Mutations in a minibinder against a CdiI C-terminal domain-containing protein

The target is a CdiI C-terminal domain-containing protein from Gammaproteobacteria.

Target sequence: MYKFNLTENGMGSIQIDDFKEFFESDLSYWSKEMYEAHWLKASEEVEAGNSVSFITSITEPDSSNFIRSWSCYSINGELIFQERILFLDDLESSFNLKEPHKNIESYESVSEDGDKISEWLTRA

Starting binder sequence: MSEYRGLKVSFSELETHLEKLGASEADIERVVRAAEDSGPDEIYLNPNHSKNTVTVYLVFKKTGEIIVFTLDIRR

The two are predicted to dock like this:
């Protein structure tokens, strides 16, 4: 079980089974309702068996070089969550604003240095 | 409950991440040197769009010490 929540002030949370973590969503570009609509659509894609990015903070593209997200990888009947910073300059193509859930990097379990990447699992 | 500290990064990723976030060269050098000299067990980055800052946490598990830097960032 996982769930995203957001308050009117931009204080958000993700819950993954017994794990809970907080984040701040910038509300200058996307409204609270835009984050919630994105999370609903991304969750529908997860239920269809797709891996998605849950965007937790985004600004106008010219105002910063990064976007905060929780990636959700659908692999072998499990959901694997990893917190990510997406750097706009690293994208092969521009950020997909029409389908924000599709801005996801390939799954990796270890960093370039061989350190395990923090992740949380739940059943799909 | 533990305080939220952001994204855990390796030492080798620290300089590149701070560069891509838009921290100044002087701030990056200061933080990277501090991490290099002190040898933290974990490093966390917590960028904040609304404040235009990134907070860097150097965590030392043996002592429980946490060294904190708050850097201005820009695109």
């Amino acid at each position: 079980m996982y769930k995203f929540n957001l308050t009117e002030n931009g204080m958000g949370s993700i819950q993954i089974d017994d794990f809970k973590e907080f984040f701040e969503s910038d509300l200058s570009y996307w409204s609270k309702e835009m984050y919630e609509a994105h999370w609903l659509k991304a969750s529908e894609e997860v239920e269809a068996g797709n891996s998605v990015s849950f965007i937790t903070s985004i600004t106008e593209p010219d105002s910063s070089n990064f976007i905060r997200s929780w990636s959700c990888y659908s692999i072998n009947g499990e959901l694997i969550f990893q917190e990510r910073i997406l750097f706009l300059d690293d994208l092969e193509s521009s950020f997909n604003l029409k389908e924000p859930h599709k801005n996801i990097e390939s799954y990796e379990s270890v960093s370039e240095d061989g350190d395990k990447i923090s992740e949380w699992l739940t059943r799909a | 409950m533990s305080e939220y500290r952001g994204l855990k990064v390796s030492f080798s990723e620290l300089e590149t991440h701070l560069e891509k976030l838009g921290a100044s060269e002087a701030d990056i050098e200061r933080v990277v040197r501090a991490a290099e000299d002190s040898g933290p067990d974990e490093i966390y980055l917590n960028p904040n769009h609304s404040k235009n800052t990134v907070t860097v946490y150097l965590v030392f598990k043996k002592t429980g010490e946490i060294i904190v830097f708050t850097l201005d960032i820009r695109r």

Every structure and every effect on binding described here comes from computation, not experiment.

The first trial introduces Y4L and N46S into the binder. Scoring the pair suggests much poorer binding than for the starting sequence. The binder's loop residue Y4 lies against target E21 and hydrogen-bonds to R68 and E83, while its strand residue N46 also bonds to R68. Leucine has no polar group and serine a shorter reach, so these bonds are plausibly at risk, but the variant cannot be placed reliably on the target.

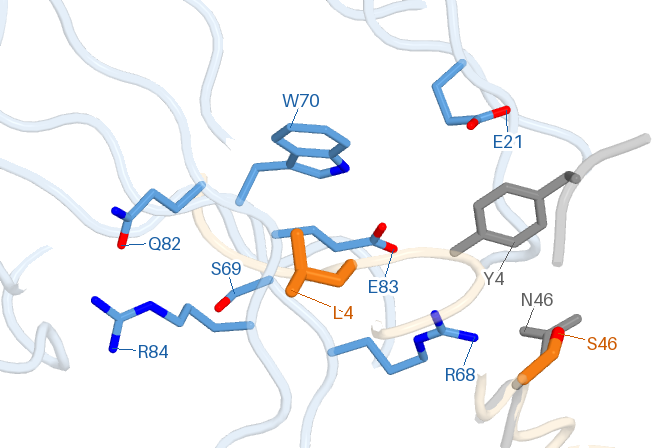
Y4L and N46S laid onto the earlier pose near target E21, R68 and E83, with old side chains gray, new ones orange and target residues blue. The close-ups each come from a single predicted structure, whose polar contacts are dashed; the text follows the consensus of the predictions, so the two can differ.

The Y4H/E13K variant shows better predicted binding. Binder H4 stays against target E21 and exchanges the tyrosine's hydrogen bonds for one to the backbone of F22. In the binder's first helix, E13 only grazes target S111, whereas K13 forms a salt bridge with E112. Reversing the charge beside an acidic loop is a plausible benefit, though either mutation could be responsible. Both enter the parent sequence, the best design so far, on which later mutations are made.

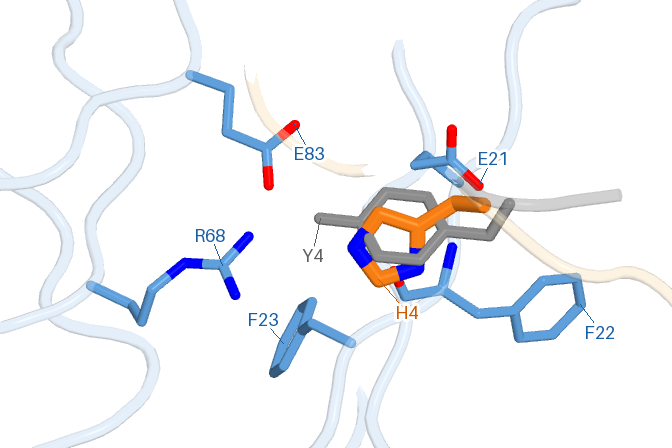
Y4H with target E21, F22, R68 and E83.

With H17M and L45K in place, the binder is predicted to fall far short of the parent. Its helix residue H17 rests on target F87, but methionine finds no lasting contact. On the binder's strand, L45 only brushes target I85, while K45 pairs with D113 and D115, and the binder sits in a different pose. New salt bridges evidently need not make up for a disturbed interface, and the parent is kept.

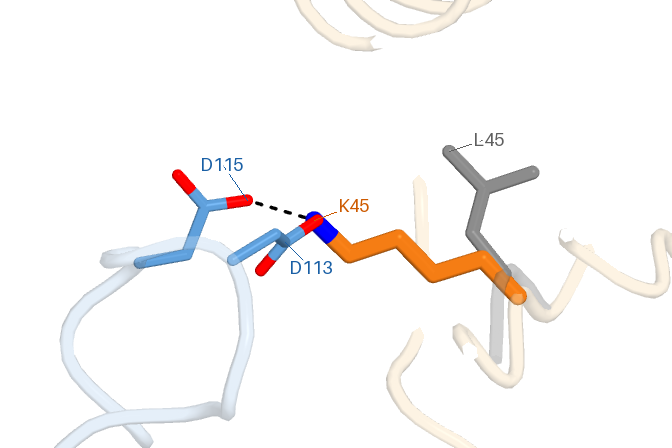
L45K with target D113 and D115, the old binder laid onto the new pose.

Scoring H17F with R75Q suggests essentially unchanged binding, so neither is adopted. Binder F17 preserves the contact with target F87, as one ring might in place of another. At the binder's C-terminus, R75 lies along target S63, S64 and N65 and bonds to the S64 backbone, whereas Q75 hardly reaches this stretch. Binder H4 also loses its bond to F22. These contacts may be dispensable, or phenylalanine may offset their loss.

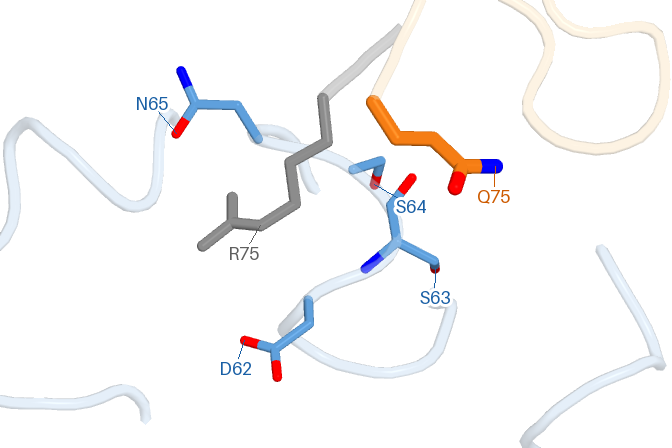
R75Q with target D62, S63, S64 and N65.

The K20F/P47L variant shows much poorer predicted binding and has no dependable pose. In the parent, binder K20 lies against target F87 and forms a salt bridge with D90, which phenylalanine cannot do. Binder P47, on the strand, sits against target F66, R68 and I85, and its backbone bonds to R68. Leucine changes both the shape and the backbone restraint there, so either mutation could be damaging.

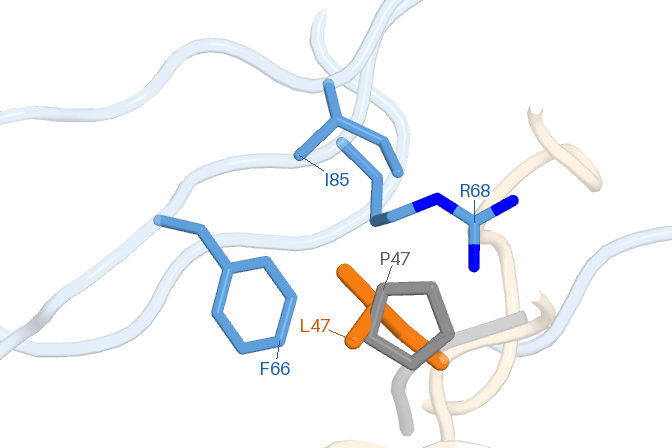
P47L laid onto the earlier pose, with target F66, R68 and I85.

With L7M and S10A in these loop positions, the binder is expected to underperform the parent. Binder M7 extends the leucine's contact with target I85 to R84, and binder K8 gains a bond to the K116 backbone. Binder A10 still touches target D113 but lacks the hydroxyl that bonded to it. Losing that bond may outweigh the added contacts.

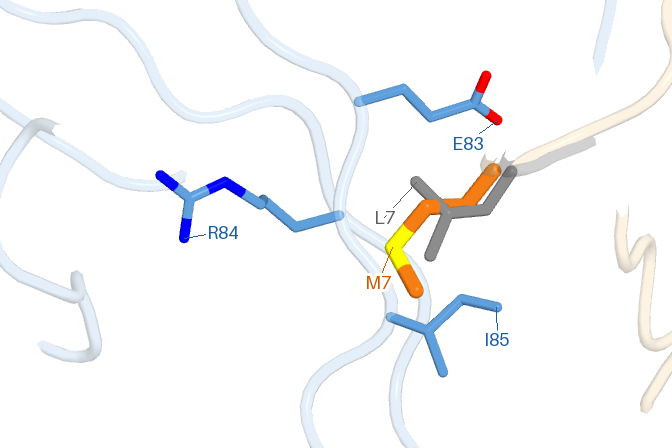
L7M with target E83, R84 and I85.

Scoring S2H with G6A suggests much poorer binding, and no reliable pose emerges. Binder S2 has no persistent target contact and G6 only skims R68 and E83, so lost contacts do not explain the result. The loop may need a backbone conformation that glycine allows and alanine resists.

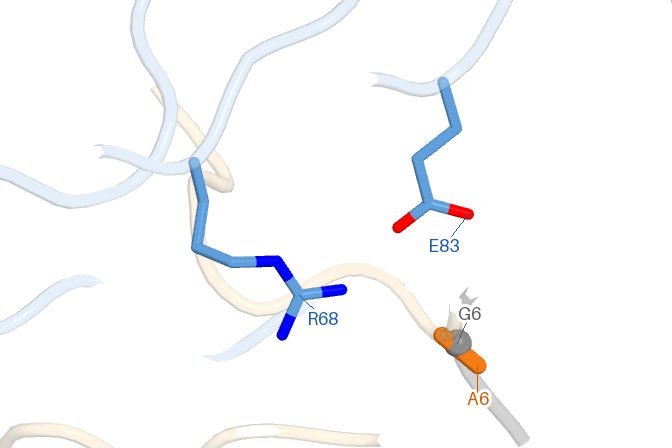
G6A laid onto the earlier pose, with target R68 and E83.

The S10Y/H49N variant shows far weaker modelled binding. Binder Y10 lies against target D115, giving up the serine's bond to D113. The binder's loop residue H49 nestles among target D26, S57, I58, T59 and F66, bonding to S57 and the F66 backbone. Asparagine keeps those bonds but loses the packing against D26 and I58. The ring may matter for filling this site, although the change at position 10 could also account for the loss.

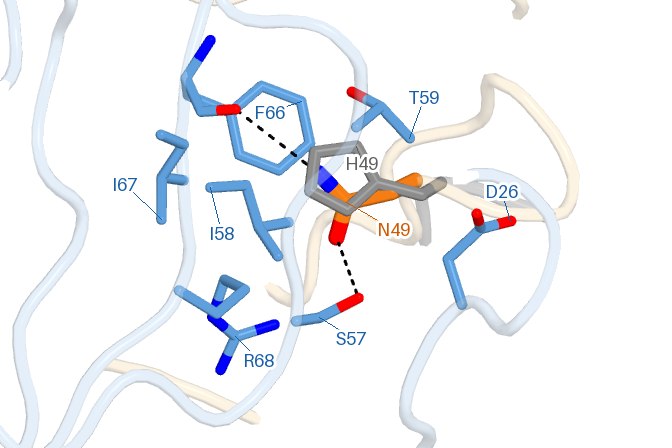
H49N with target D26, S57, I58, T59 and F66.

With L7G and L45Q in place, the binder is predicted to do far worse than the parent, and its position is uncertain. Binder L7 packs against target I85, which L45 touches lightly. Removing one side chain and making the other polar probably strips nonpolar cover from I85, and may also loosen the binder's own fold.

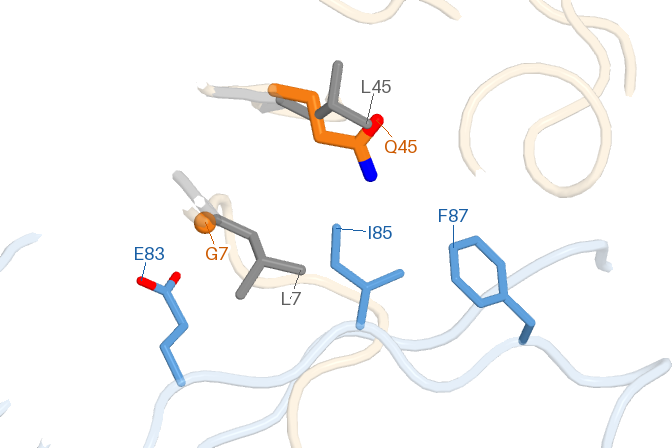
L7G and L45Q laid onto the earlier pose, with target E83, I85 and F87.

Scoring K13R with N46L suggests poorer binding. Binder R13 keeps the salt bridge to target E112 and adds one to D113, and binder H4 gains a bond to E21. Binder L46, however, cannot hydrogen-bond through its side chain and scarcely meets target R68. The missing asparagine bond is the likelier cost, as N46S was also part of an unfavorable variant.

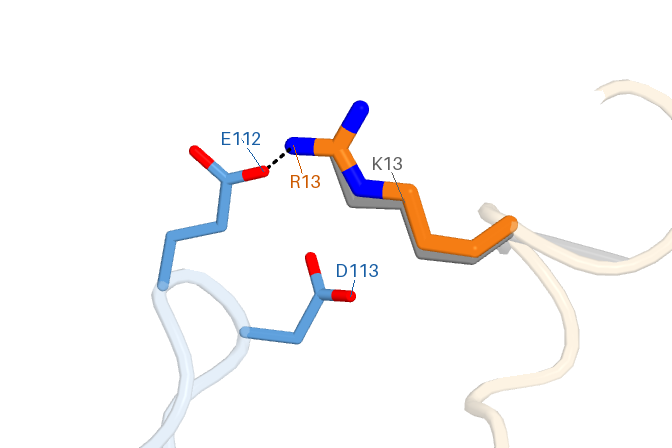
K13R with target E112 and D113.

The K20W/S50H variant shows much poorer computed binding and cannot be positioned with confidence. Tryptophan, like phenylalanine earlier, removes the charge that binder K20 offers target D90. Histidine puts a bulky ring where the binder's small loop residue S50 bonds to target D26. Lost charge pairing, crowding or both could be at work.

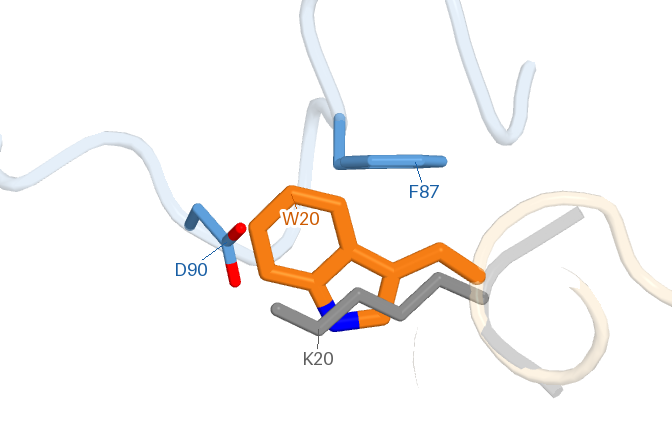
K20W laid onto the earlier pose, with target F87 and D90.

With P47W and S50H in place, the binder is again expected to fall far below the parent, without a trustworthy pose. Tryptophan is probably too large for the space binder P47 occupies against target F66, R68 and I85. Because S50H recurs here, however, it remains an equally possible cause.

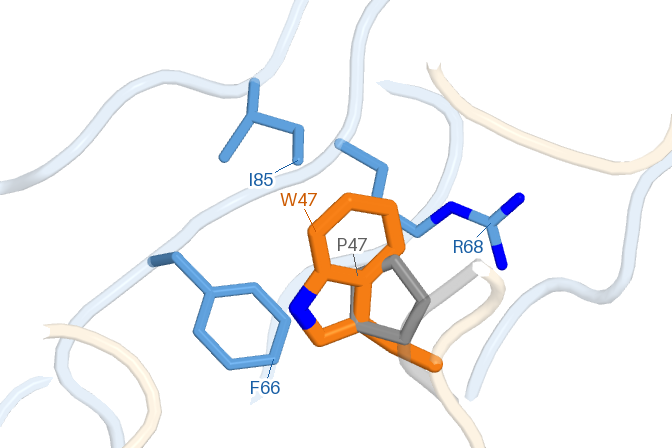
P47W with target F66, R68 and I85.

Scoring L7D with N46A suggests a large loss of binding. Binder D7 still meets target I85, but sets a carboxylate against a hydrocarbon side chain and near acidic E83. Binder A46 loses the bond to target R68. Binder H4 gives up its bond to F22 and picks up contacts with target F19, W70 and W120, which apparently do not compensate.

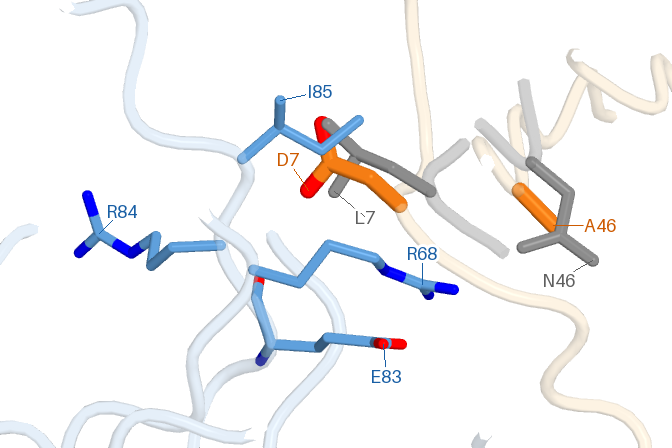
L7D and N46A with target R68, E83, R84 and I85.

The H49G/R75S variant shows much poorer predicted binding. Binder G49 all but vacates the histidine's site, only grazing target D26, T59 and F66, and S75 has no stable contact. Nearby bonds rearrange: binder N48 lets go of target E24, S50 bonds to D26 through its backbone, and H4 switches from F22 to E21. Since shortening R75 was tolerated alongside H17F, the missing histidine is the more probable cause.

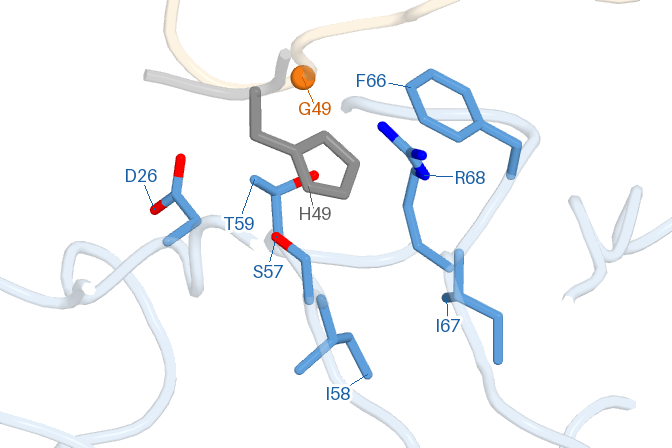
H49G with target D26, S57, I58, T59 and F66.

With L7V and H17W in place, the binder is predicted to outbind the parent. Binder V7 packs along target E83, R84 and I85, where leucine reached only I85, and the larger ring of W17 spans both I85 and F87. Binder K8 also bonds to the K116 backbone. Fuller nonpolar cover of this target strand is a reasonable explanation, though the shares of the two mutations are unknown. Both join the parent sequence.

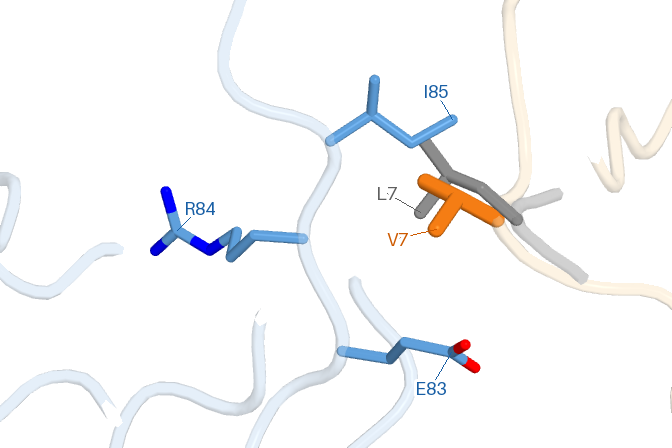
L7V with target E83, R84 and I85.

Scoring S50V with K51R suggests binding about equal to the new parent's, so neither is kept. Binder V50 touches target D26 without the serine's hydrogen bond, while its loop neighbor R51 forms a salt bridge with E24, which lysine hardly reached. Binder M1 loses contact with target F22. The gains and losses may simply cancel.

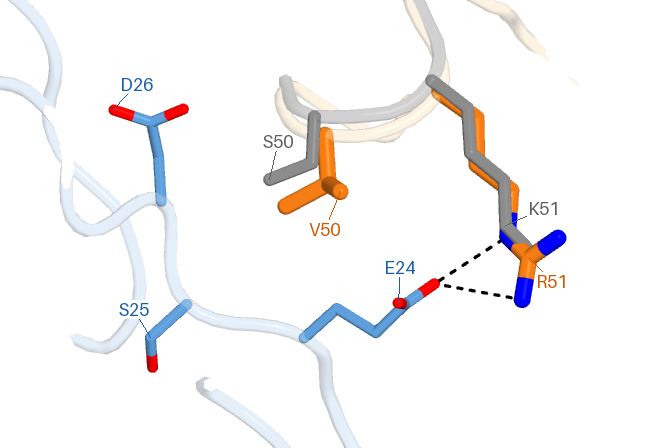
S50V and K51R with target E24, S25 and D26.

The S12R/N48S variant shows essentially unchanged predicted binding, and the parent stands. On the binder's helix, R12 turns a marginal contact with target D113 into salt bridges with E112 and D113. On its strand, S48 keeps the asparagine's bond to target E24, while S50 shifts from D26 to E24 and M1 leaves F22. Extra salt bridges may add little on a loop that binder S10 and K13 already engage.

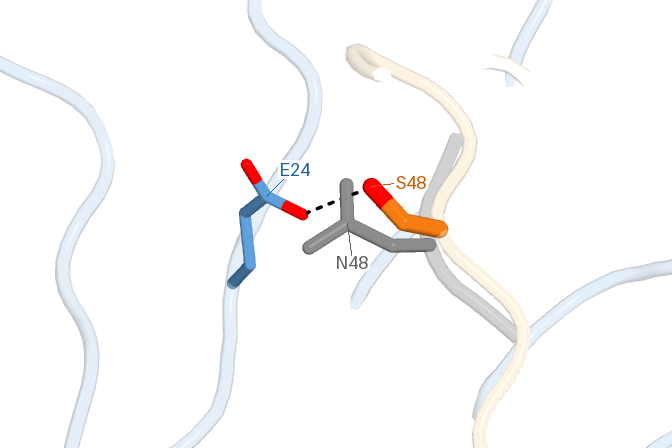
N48S with target E24.

The best design overall carries Y4H, L7V, E13K and H17W, and is predicted to bind far better than the starting sequence, with a confidently modelled interface.

Final binder sequence: MSEHRGVKVSFSKLETWLEKLGASEADIERVVRAAEDSGPDEIYLNPNHSKNTVTVYLVFKKTGEIIVFTLDIRR

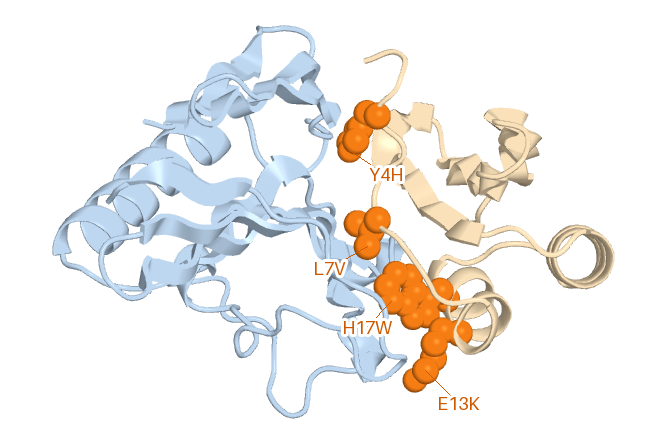
The final complex, with the target pale blue, the binder pale orange and side chains that differ from the start as orange spheres.

The predictions favor a binder that covers the target's nonpolar F66, I85 and F87 and meets the surrounding charges with well-placed polar groups. The cover comes from compact V7, aromatic W17 and P47, supported by L21 and I73. Binder H49 fills the site among target D26, S57, T59 and F66 while hydrogen-bonding within it, and N46 supplies an amide for target R68. Around these, the favored design offers histidine at position 4 to target E21, F22 and E83, a small hydroxyl at 10 to D113, and positive charges at 13 and 20 to E112 and D90. Binder positions 12, 48, 51 and 75 appear more forgiving.

The predictions disfavor variants with glycine or aspartate at binder position 7, polar residues at 45, aromatics at 20, larger residues at 6 or 47, histidine at 50, or replacements for S10, N46 or H49. All mutations were tested in pairs, so each individual preference is an inference. Taken together, they favor preserving the close fit and existing hydrogen bonds over simply adding bulk or salt bridges.